The target is UPF0260 protein YcgN, from Gammaproteobacteria.

Target sequence, possibly one domain of the protein: MADTLMSDTPFWQRKTLDEMTDAEWESLCDGCGQCCLHKLMDEDTDEIYFTNVACRQLNIKTCQCRHYERRFEFEPDCIKLTRENLPDFEWLPMTCAYRLLAEGKPLPTWHPLLTGSKAAMHGERISVRHIAVKESEVRDWQDHILNKPSWAE

Starting nanobody binder, numbered sequentially: QVQLQESGGGLVQPGGSLRLSCAASGFTVSKLPMGWFRQAPGKEREFVAASSRRGDRTNYADSVKGRFTISTDNAKNTVYLQMNSLNSGDTAVYYCAASLVLGGFTDDEIYYQYWGQGTQVTVSS

Backbone model:
Amino acid sequence: MADTLMSDTPFWQRKTLDEMTDAEWESLCDGCGQCCLHKLMDEDTDEIYFTNVACRQLNIKTCQCRHYERRFEFEPDCIKLTRENLPDFEWLPMTCAYRLLAEGKPLPTWHPLLTGSKAAMHGERISVRHIAVKESEVRDWQDHILNKPSWAE
Amino acid sequence: QVQLQESGGGLVQPGGSLRLSCAASGFTVSKLPMGWFRQAPGKEREFVAASSRRGDRTNYADSVKGRFTISTDNAKNTVYLQMNSLNSGDTAVYYCAASLVLGGFTDDEIYYQYWGQGTQVTVSS
């Protein structure tokens, strides 16, 4: 009886991250593109700052990687987020499903798993669509540092 | 403050080998992407090799792939470029560079903020 109710709940509410299939794991990504922004290290403090400069493989309009399945062939230092390394990424946006679920929090109401598309996520200005620039536009990396992205609230 | 000092350049015969060193100060080499570039007389500076921070991934220009190896010695805070099977096309001033950009090691020099003074490599018969 209780098991029937639990089997009707969405997988992200009834499974731990470790219990998810690879397809379920991949579907948690809202497609915001924030993790595809380049980061700078402060050489004095070792602090990491996000920039608005997007990885060359990111389509800024769609916020999707052009070569996602083979992304490491094009960007060898690209991040592969796994269940094992998730704790190492403290810089994940406050809206990131992987961070939220690891902290026991619900998905945002605009999340594509809840709404059926990425439209609400873009409309809430969660994605990098409106702030990102191409690598070819960079003249001085310091000019592109984001102090605290307002959309990450 | 970050400083990079290259050494190990010199004259070498075709087919020979040479190892360049890049001593770093002001940061730990395992924390930043590191790269090697070179510039022949009358030409633009070109990419040779790069490693990601921590050294777990590398990228090479097609012209040196299989012949050159970038590596690090964390105890000496030094980056190396092992150059094998050298030919006349490898004659250049070689520059070590460090990047504050953590998003990926890259062939584009705009990513690198710190540069050494360079060391000359000459391949002659």
């Amino acid at each position: 009886m209780a098991d029937t109710l639990m089997s009707d709940t969405p997988f992200w509410q009834r499974k731990t991250l470790d219990e998810m299939t690879d397809a379920e794991w991949e579907s948690l990504c809202d497609g915001c593109g924030q993790c595809c922004l380049h980061k700078l290290m402060d050489e004095d403090t070792d602090e990491i700052y996000f920039t608005n400069v997007a990885c060359r493989q990111l389509n800024i309009k769609t916020c999707q990687c052009r070569h996602y399945e083979r992304r490491f062939e094009f960007e060898p230092d690209c991040i592969k987020l796994t269940r094992e390394n998730l704790p190492d990424f403290e810089w994940l946006p406050m809206t990131c499903a992987y961070r939220l679920l690891a902290e026991g929090k619900p998905l945002p109401t605009w999340h594509p798993l809840l709404t059926g598309s990425k439209a609400a996520m873009h409309g809430e200005r969660i994605s990098v669509r409106h702030i990102a620039v191409k690598e070819s536009e960079v003249r001085d990396w310091q000019d592109h540092i984001l102090n605290k992205p307002s959309w990450a609230e | 403050q970050v400083q990079l000092q290259e050494s190990g350049g010199g004259l070498v015969q075709p087919g020979g080998s040479l190892r360049l060193s890049c001593a770093a100060s002001g940061f730990t080499v395992s924390k930043l992407p590191m790269g090697w570039f070179r510039q022949a007389p009358g030409k633009e500076r070109e990419f040779v090799a790069a490693s990601s921070r921590r050294g777990d991934r590398t990228n090479y220009a097609d012209s040196v792939k299989g012949r050159f190896t970038i590596s690090t010695d964390n105890a000496k805070n030094t980056v190396y470029l092992q150059m094998n099977s050298l030919n006349s096309g490898d004659t250049a001033v070689y520059y070590c560079a460090a990047s504050l950009v953590l998003g990926g090691f890259t062939d584009d020099e705009i990513y690198y903020q710190y540069w050494g003074q360079g060391t000359q490599v000459t391949v002659s018969s």

The structures and the effects of every mutation come from computer prediction, not from measurement.

The first mutant changes the binder's Lys31 to Ala in CDR1, and Asp108 to Met and Tyr111 to His in CDR3. Predicted affinity falls far below that of the starting design. With no reliable binding pose, only the old contacts offer clues. Lys31 forms a salt bridge with the target's Asp46, which alanine cannot make. Tyr111 lies against the target's His38, Glu135 and Trp141, a surface that the smaller histidine may cover poorly. Asp108 has little contact to lose.

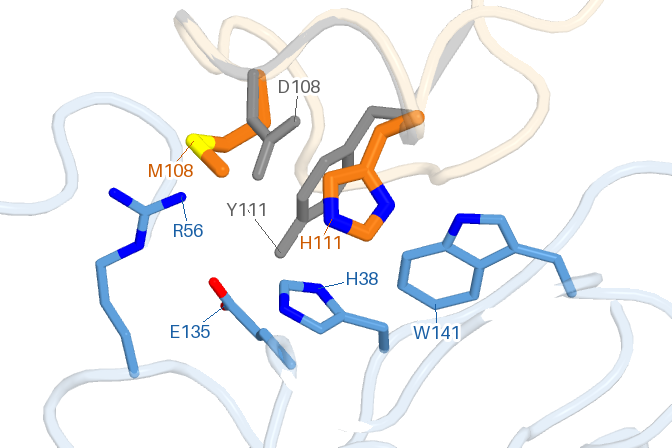
Tyr111 to His and Asp108 to Met, laid onto the earlier pose, with old side chains gray, new ones orange and the target's His38, Arg56, Glu135 and Trp141 blue. Dashes in these pictures mark polar contacts in a single prediction; the text counts only contacts that most of the models share.

With Leu102 to Pro and Asp107 to Thr, both in CDR3, predicted binding is much worse than the starting design's, and the pose is uncertain. Leu102 makes a backbone hydrogen bond with the target's Lys39 and rests against Lys39, Met41 and Ile48, all in strands. Proline lacks a backbone NH and fits strand pairing badly, making it a likelier cause than the change at Asp107, which only grazes the target.

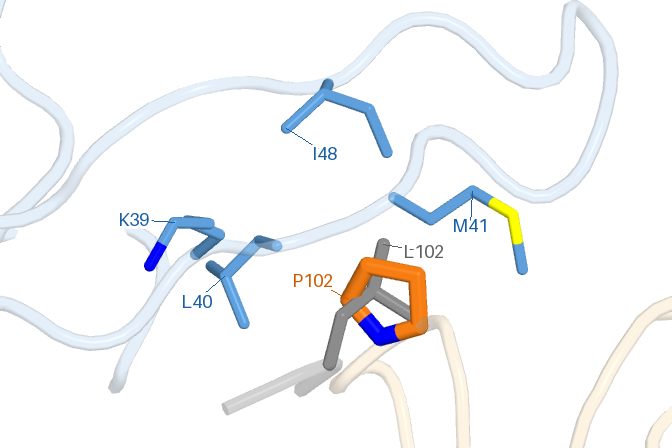
Leu102 to Pro, with the target's Lys39, Leu40, Met41 and Ile48.

Changing Val101 to Pro and Thr106 to Pro produces far looser predicted binding, again without a dependable pose. Val101 nestles against the target's His38, Leu40 and Trp141, and both its neighbors bond to the target's backbone. Valine suits such an extended chain, and proline could distort it. Thr106 is peripheral, though a proline there might also reshape CDR3.

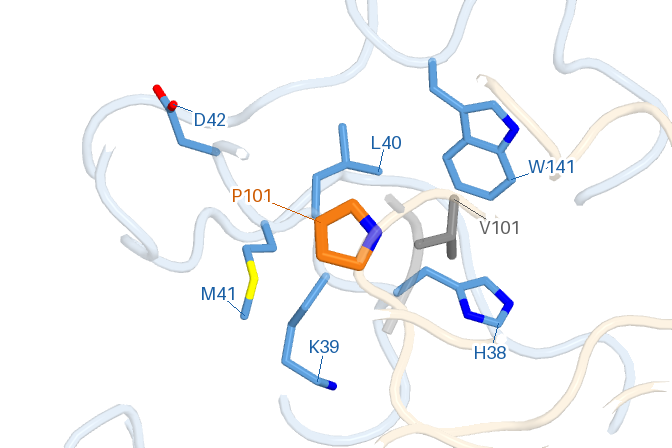
Val101 to Pro, laid onto the earlier pose, with the target's His38, Leu40 and Trp141.

The modeled complex suggests that Gly103 to Gln and Thr106 to Arg tighten binding relative to the starting design. Both CDR3 positions go from glancing contact to specific interactions. Gln103 leans on the target's Asp77 and hydrogen bonds to its backbone, while Arg106 forms salt bridges with the target's Glu75 and Glu135. Those acids apparently compensate for the like charge of the target's nearby Arg56. Either mutation could be responsible, and both carry forward in the best design so far.

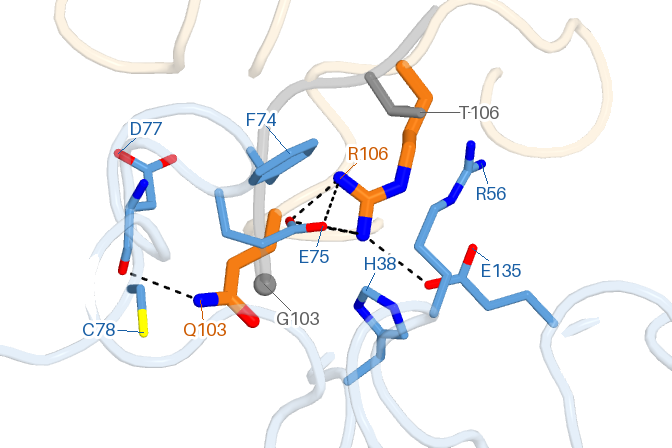
Gly103 to Gln and Thr106 to Arg, with the target's Arg56, Glu75, Asp77 and Glu135.

For Leu100 to Gln, Ile110 to Phe and Tyr111 to Arg, all in CDR3, predicted affinity drops relative to the best design so far. Gln100 adds hydrogen bonds to the target's Glu43 and Met41 backbone, and Phe110 keeps a backbone bond to the target's Trp141. Arg111 gains salt bridges with the target's Glu75 and Glu135, but gives up the tyrosine's packing on Glu135 and Trp141. The ring may be worth more here than an extra charge.

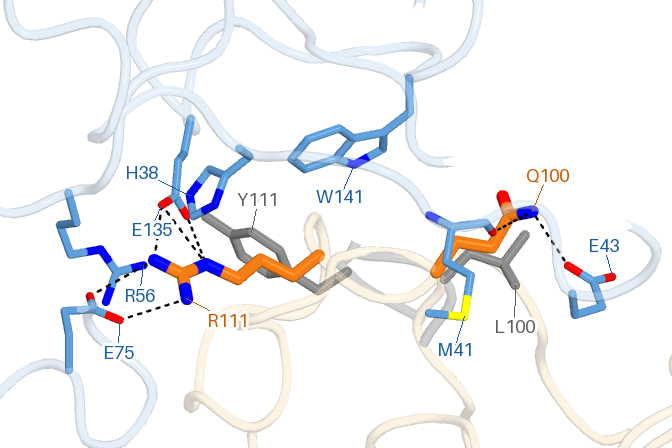
Tyr111 to Arg and Leu100 to Gln, with the target's Met41, Glu43, Glu75, Glu135 and Trp141.

After Gly26 to Arg in CDR1, Leu100 to Ile and Ile110 to Phe, predicted binding is on par with the best design so far. Arg26 finds no lasting partner. Ile100 keeps the backbone bond to the target's Met41 but loses contact with Glu43, while Phe110 settles against the target's Val138 and Trp141. These mutations are not kept, but tolerance of Phe110 hints that it was not the previous mutant's problem.

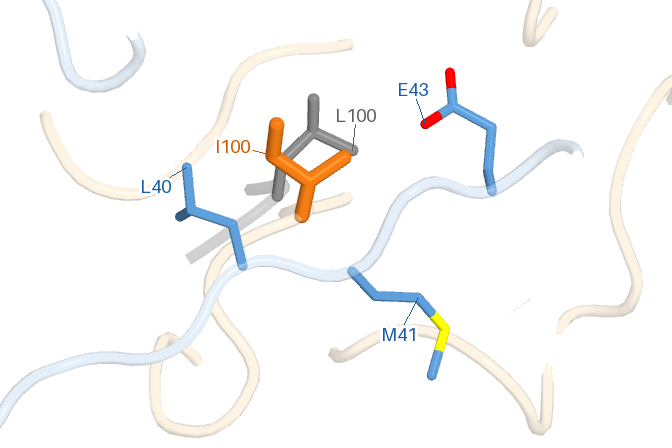
Leu100 to Ile, with the target's Leu40, Met41 and Glu43.

Gly26 to Pro with Leu102 to Arg gives looser predicted binding than the best design so far. Position 26 has almost no target contact before or after. Arg102 preserves the backbone bond to the target's Lys39 and still touches Ile48, but no longer packs against Met41. A charged side chain is probably a poor substitute for leucine on this greasy patch, particularly beside a lysine.

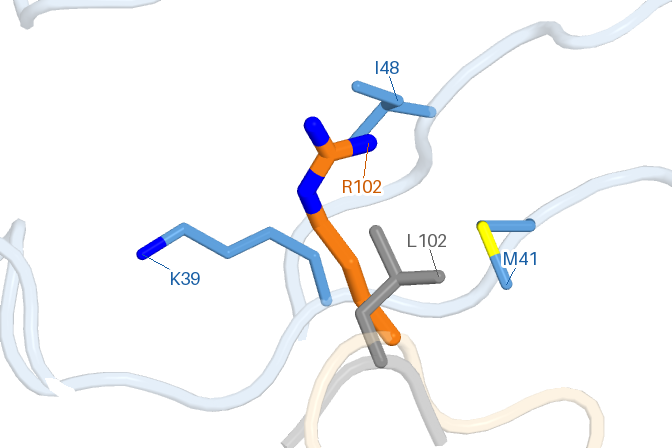
Leu102 to Arg, with the target's Lys39, Met41 and Ile48.

Modeling suggests that Leu100 to Trp, Phe105 to Arg and Gln113 to Leu, all in CDR3, greatly loosen binding. No convincing pose emerges, so the cause is open. Tryptophan may be too bulky where Leu100 pairs with the target's Met41 backbone, and arginine replaces a nonpolar ring resting on the target's Pro76. Gln113 only brushes the target's Trp141.

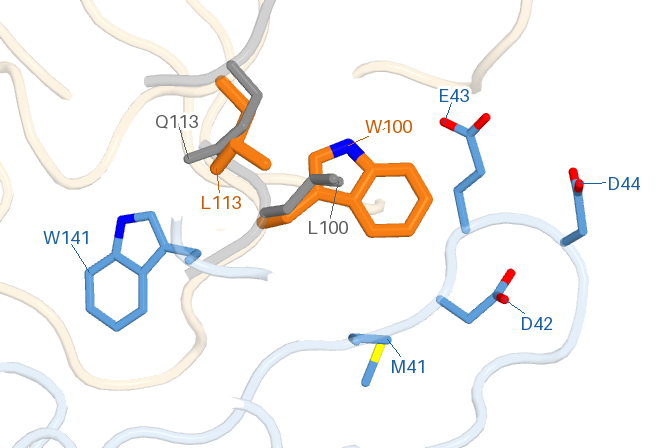
Leu100 to Trp and Gln113 to Leu, with the target's Met41, Glu43 and Trp141.

With Leu102 to Asn and Phe105 to Met, predicted affinity is lower than in the best design so far. Met105 keeps the contact with the target's Pro76. The short, polar Asn102 holds on to the target's Lys39 but loses Met41 and Ile48, and the binder's Gln103 also lets go of the target's Asp77. As with Arg102, the backbone bond survives while packing shrinks, suggesting that leucine's hydrophobic side chain matters.

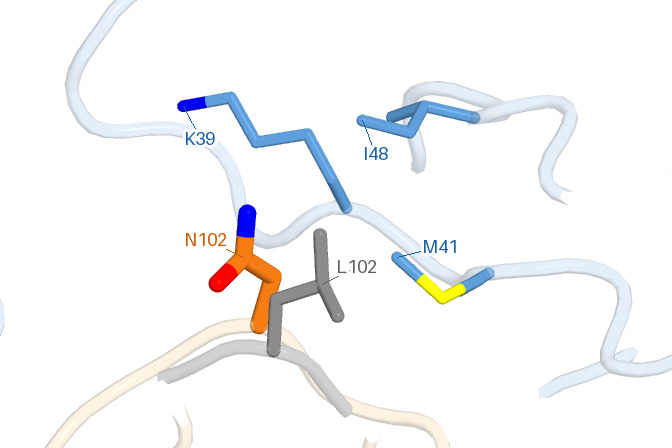
Leu102 to Asn, with the target's Lys39, Met41 and Ile48.

Binding after Lys31 to Tyr and Leu32 to Gln in CDR1, plus Val101 to Tyr, is predicted to be far worse, with no trustworthy pose. The mutant removes the charge that pairs with the target's Asp46 and the leucine resting on Met41. It also puts a large ring where valine fits against the target's His38, Leu40 and Trp141. Crowding is plausible, but the three effects cannot be separated.

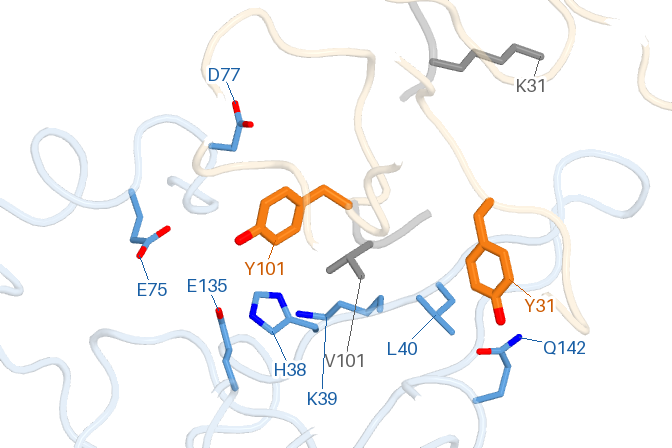
Val101 to Tyr and Lys31 to Tyr, with target residues including His38, Lys39 and Leu40.

Together, Gly26 to Ser, Leu100 to Lys and Tyr111 to Phe produce tighter predicted binding than the best design so far. Lys100 keeps the backbone bond to the target's Met41 and turns simple packing against Glu43 into a salt bridge. Phe111 loses the tyrosine's hydrogen bonds but covers the target's His38, Glu135 and Trp141, so the hydroxyl looks dispensable. Ser26 merely skims the target's Asp44. Elsewhere, the binder's Phe27 and Leu32 reach the target's Glu43, and its Arg57 pairs with Asp77. All three mutations carry forward.

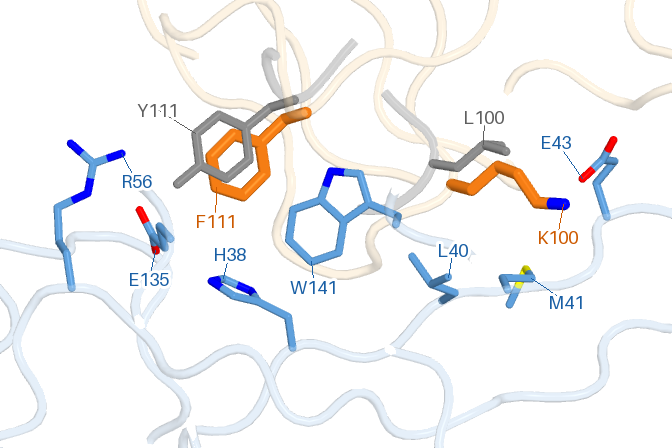
Tyr111 to Phe and Leu100 to Lys, with the target's His38, Met41, Glu43, Glu135 and Trp141.

The model suggests that Arg57 to Gln in CDR2 and Phe105 to Leu leave binding about level with the best design so far. Gln57 gives up the salt bridge to the target's Asp77 and rests on Pro76. Leu105 packs against both of those residues, and the binder's backbone at positions 104 and 105 now hydrogen bonds to Asp77. Gains and losses may cancel, and neither mutation is kept.

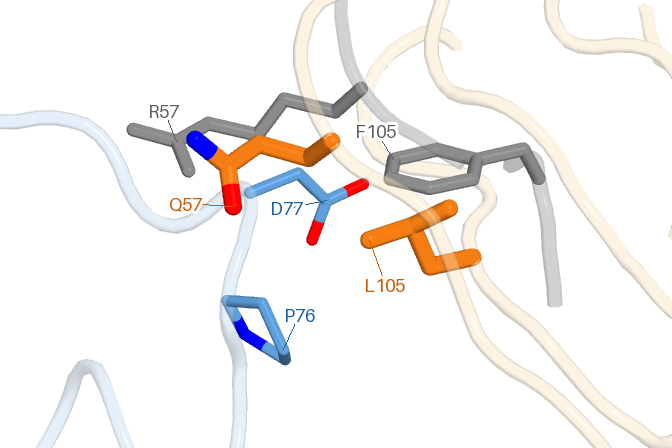
Arg57 to Gln and Phe105 to Leu, with the target's Pro76 and Asp77.

For Arg53 to Trp in CDR2 and Lys100 to Val, predicted affinity declines from the best design so far. Arg53 hardly reaches the target's Met41, and Trp53 makes no steady contact. Val100 retains the backbone bond to Met41 but cannot form the salt bridge with the target's Glu43, which also loses its contacts with the binder's Phe27 and Leu32. This supports a role for lysine's charge, without isolating it.

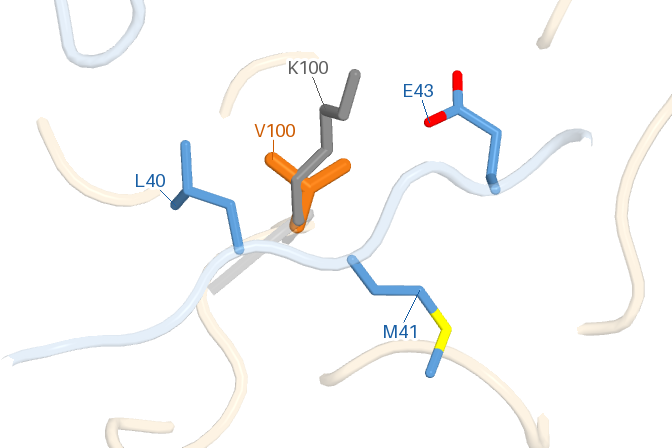
Lys100 to Val, with the target's Leu40, Met41 and Glu43.

After Ile110 to Tyr, Phe111 to Asn and Tyr114 to His in CDR3, predicted binding is much worse than that of the best design so far. All three positions lose packing on the target: Tyr110 on Val138, Asn111 on His38 and Glu135, and His114 on Glu43. The hydrogen bonds from positions 110 and 114 remain, so lost surface contact is the likelier explanation.

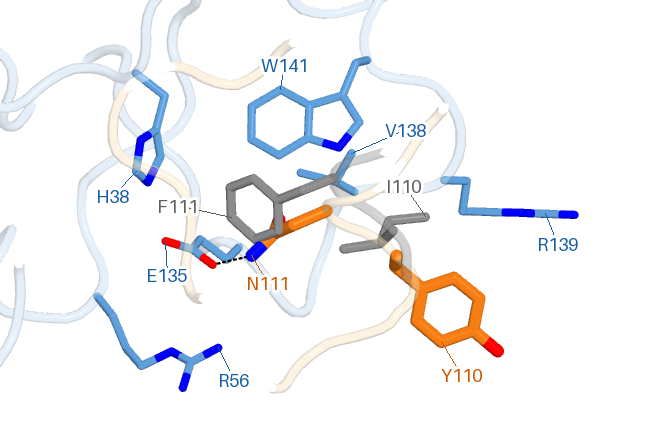
Phe111 to Asn and Ile110 to Tyr, with the target's His38, Glu135, Val138 and Trp141.

Phe105 to Leu, Phe111 to Leu and Tyr114 to Gly give far looser predicted binding. Leu105, tolerated earlier, again sits on the target's Pro76 and Asp77, which points to the other two mutations. Leu111 touches only the target's Trp141, and the neighboring Ile110 loses its hold on the target. Gly114 has no side chain to bond with the target's Glu43. Being hydrophobic may not be enough at position 111.

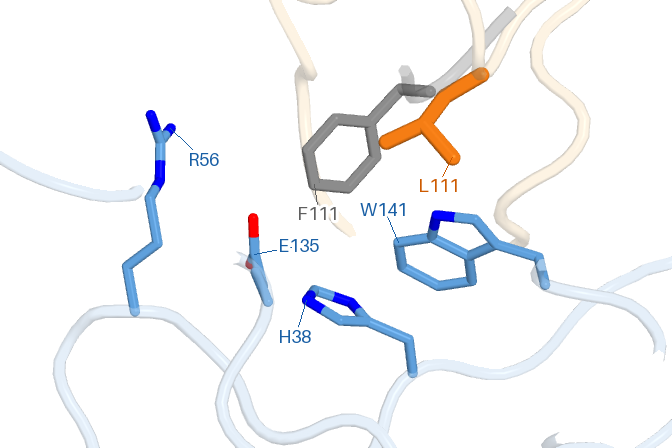
Phe111 to Leu, with the target's His38, Arg56, Glu135 and Trp141.

The modeled complex suggests that Leu32 to Tyr, Ile110 to Tyr and Phe111 to Leu sharply loosen binding. Tyr32 actually adds contacts, packing on the target's Met41 and bonding to the backbone of Asp42 and Glu43. But Tyr110 leaves the target's Val138 and Trp141 for Glu135, and Leu111 again loses His38 and Glu135. Gains in CDR1 apparently cannot offset these losses in CDR3.

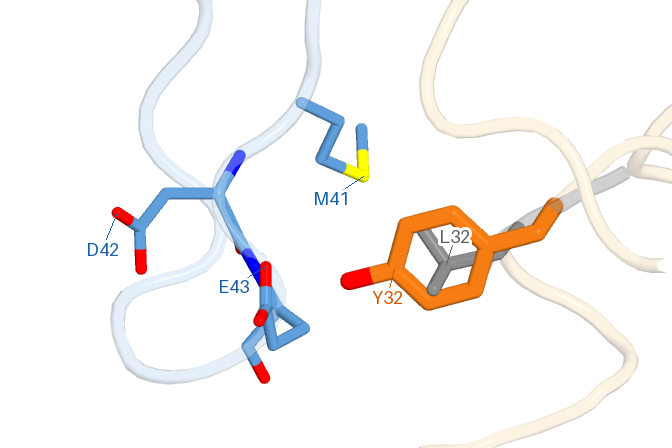
Leu32 to Tyr, with the target's Met41, Asp42 and Glu43.

With Leu32 to Met, Gly104 to Thr and Phe105 to Ile, predicted affinity improves on the best design so far. Met32 keeps the contact with the target's Glu43. Thr104 hydrogen bonds to the target's Asp77, where glycine had no steady contact, and Ile105 rests on Pro76 while its backbone also bonds to Asp77. The binder's Arg57 loses its salt bridge and joins Gln103 against the target's Ile79. A closer fit to this target loop probably explains the gain, and all three mutations are kept.

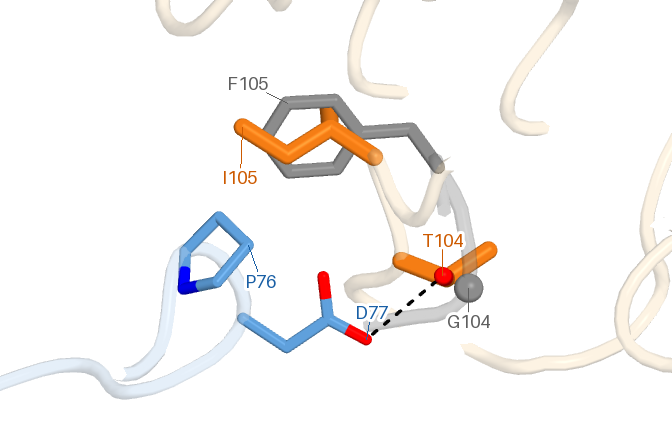
Phe105 to Ile and Gly104 to Thr, with the target's Pro76 and Asp77.

That mutant is the best design overall, with a confidently modeled interface and far better predicted binding than the start. Its new residues are Ser26, Met32, Lys100, Gln103, Thr104, Ile105, Arg106 and Phe111.

Final sequence: QVQLQESGGGLVQPGGSLRLSCAASSFTVSKMPMGWFRQAPGKEREFVAASSRRGDRTNYADSVKGRFTISTDNAKNTVYLQMNSLNSGDTAVYYCAASKVLQTIRDDEIFYQYWGQGTQVTVSS

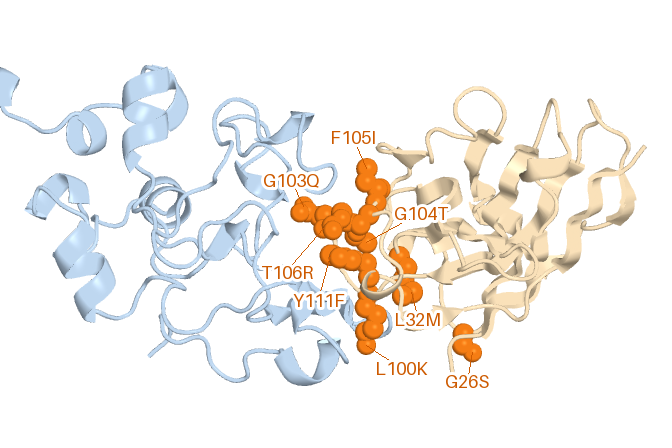
The whole final complex, with the target pale blue, the binder pale orange and the side chains that differ from the start as orange spheres.

Since the mutations came in groups, preferences at single positions remain inferences. The predictions favor a binder whose CDR3 pairs with the backbone of the target's Lys39 and Met41. Along that stretch, they favor lysine at binder position 100 for the target's Glu43, a compact valine at 101 for His38, Leu40 and Trp141, and leucine at 102 for Met41 and Ile48.

Further along CDR3, they favor glutamine at 103, threonine at 104 and a nonpolar residue such as isoleucine at 105, facing the target's Pro76, Asp77 and Ile79. Arginine at 106 suits the target's Glu75 and Glu135. Position 110 does well with isoleucine or phenylalanine by the target's Val138, and 111 with phenylalanine or tyrosine across His38, Glu135 and Trp141. The binder's Lys31 and Tyr114 look worth keeping for the target's Asp46 and Glu43.

The predictions disfavor proline in the paired stretch, bulky rings at 100 or 101, polar or charged residues at 102, tyrosine at 110, and smaller or charged replacements at 111. New charges and hydrogen bonds appear most useful when the hydrophobic packing stays intact.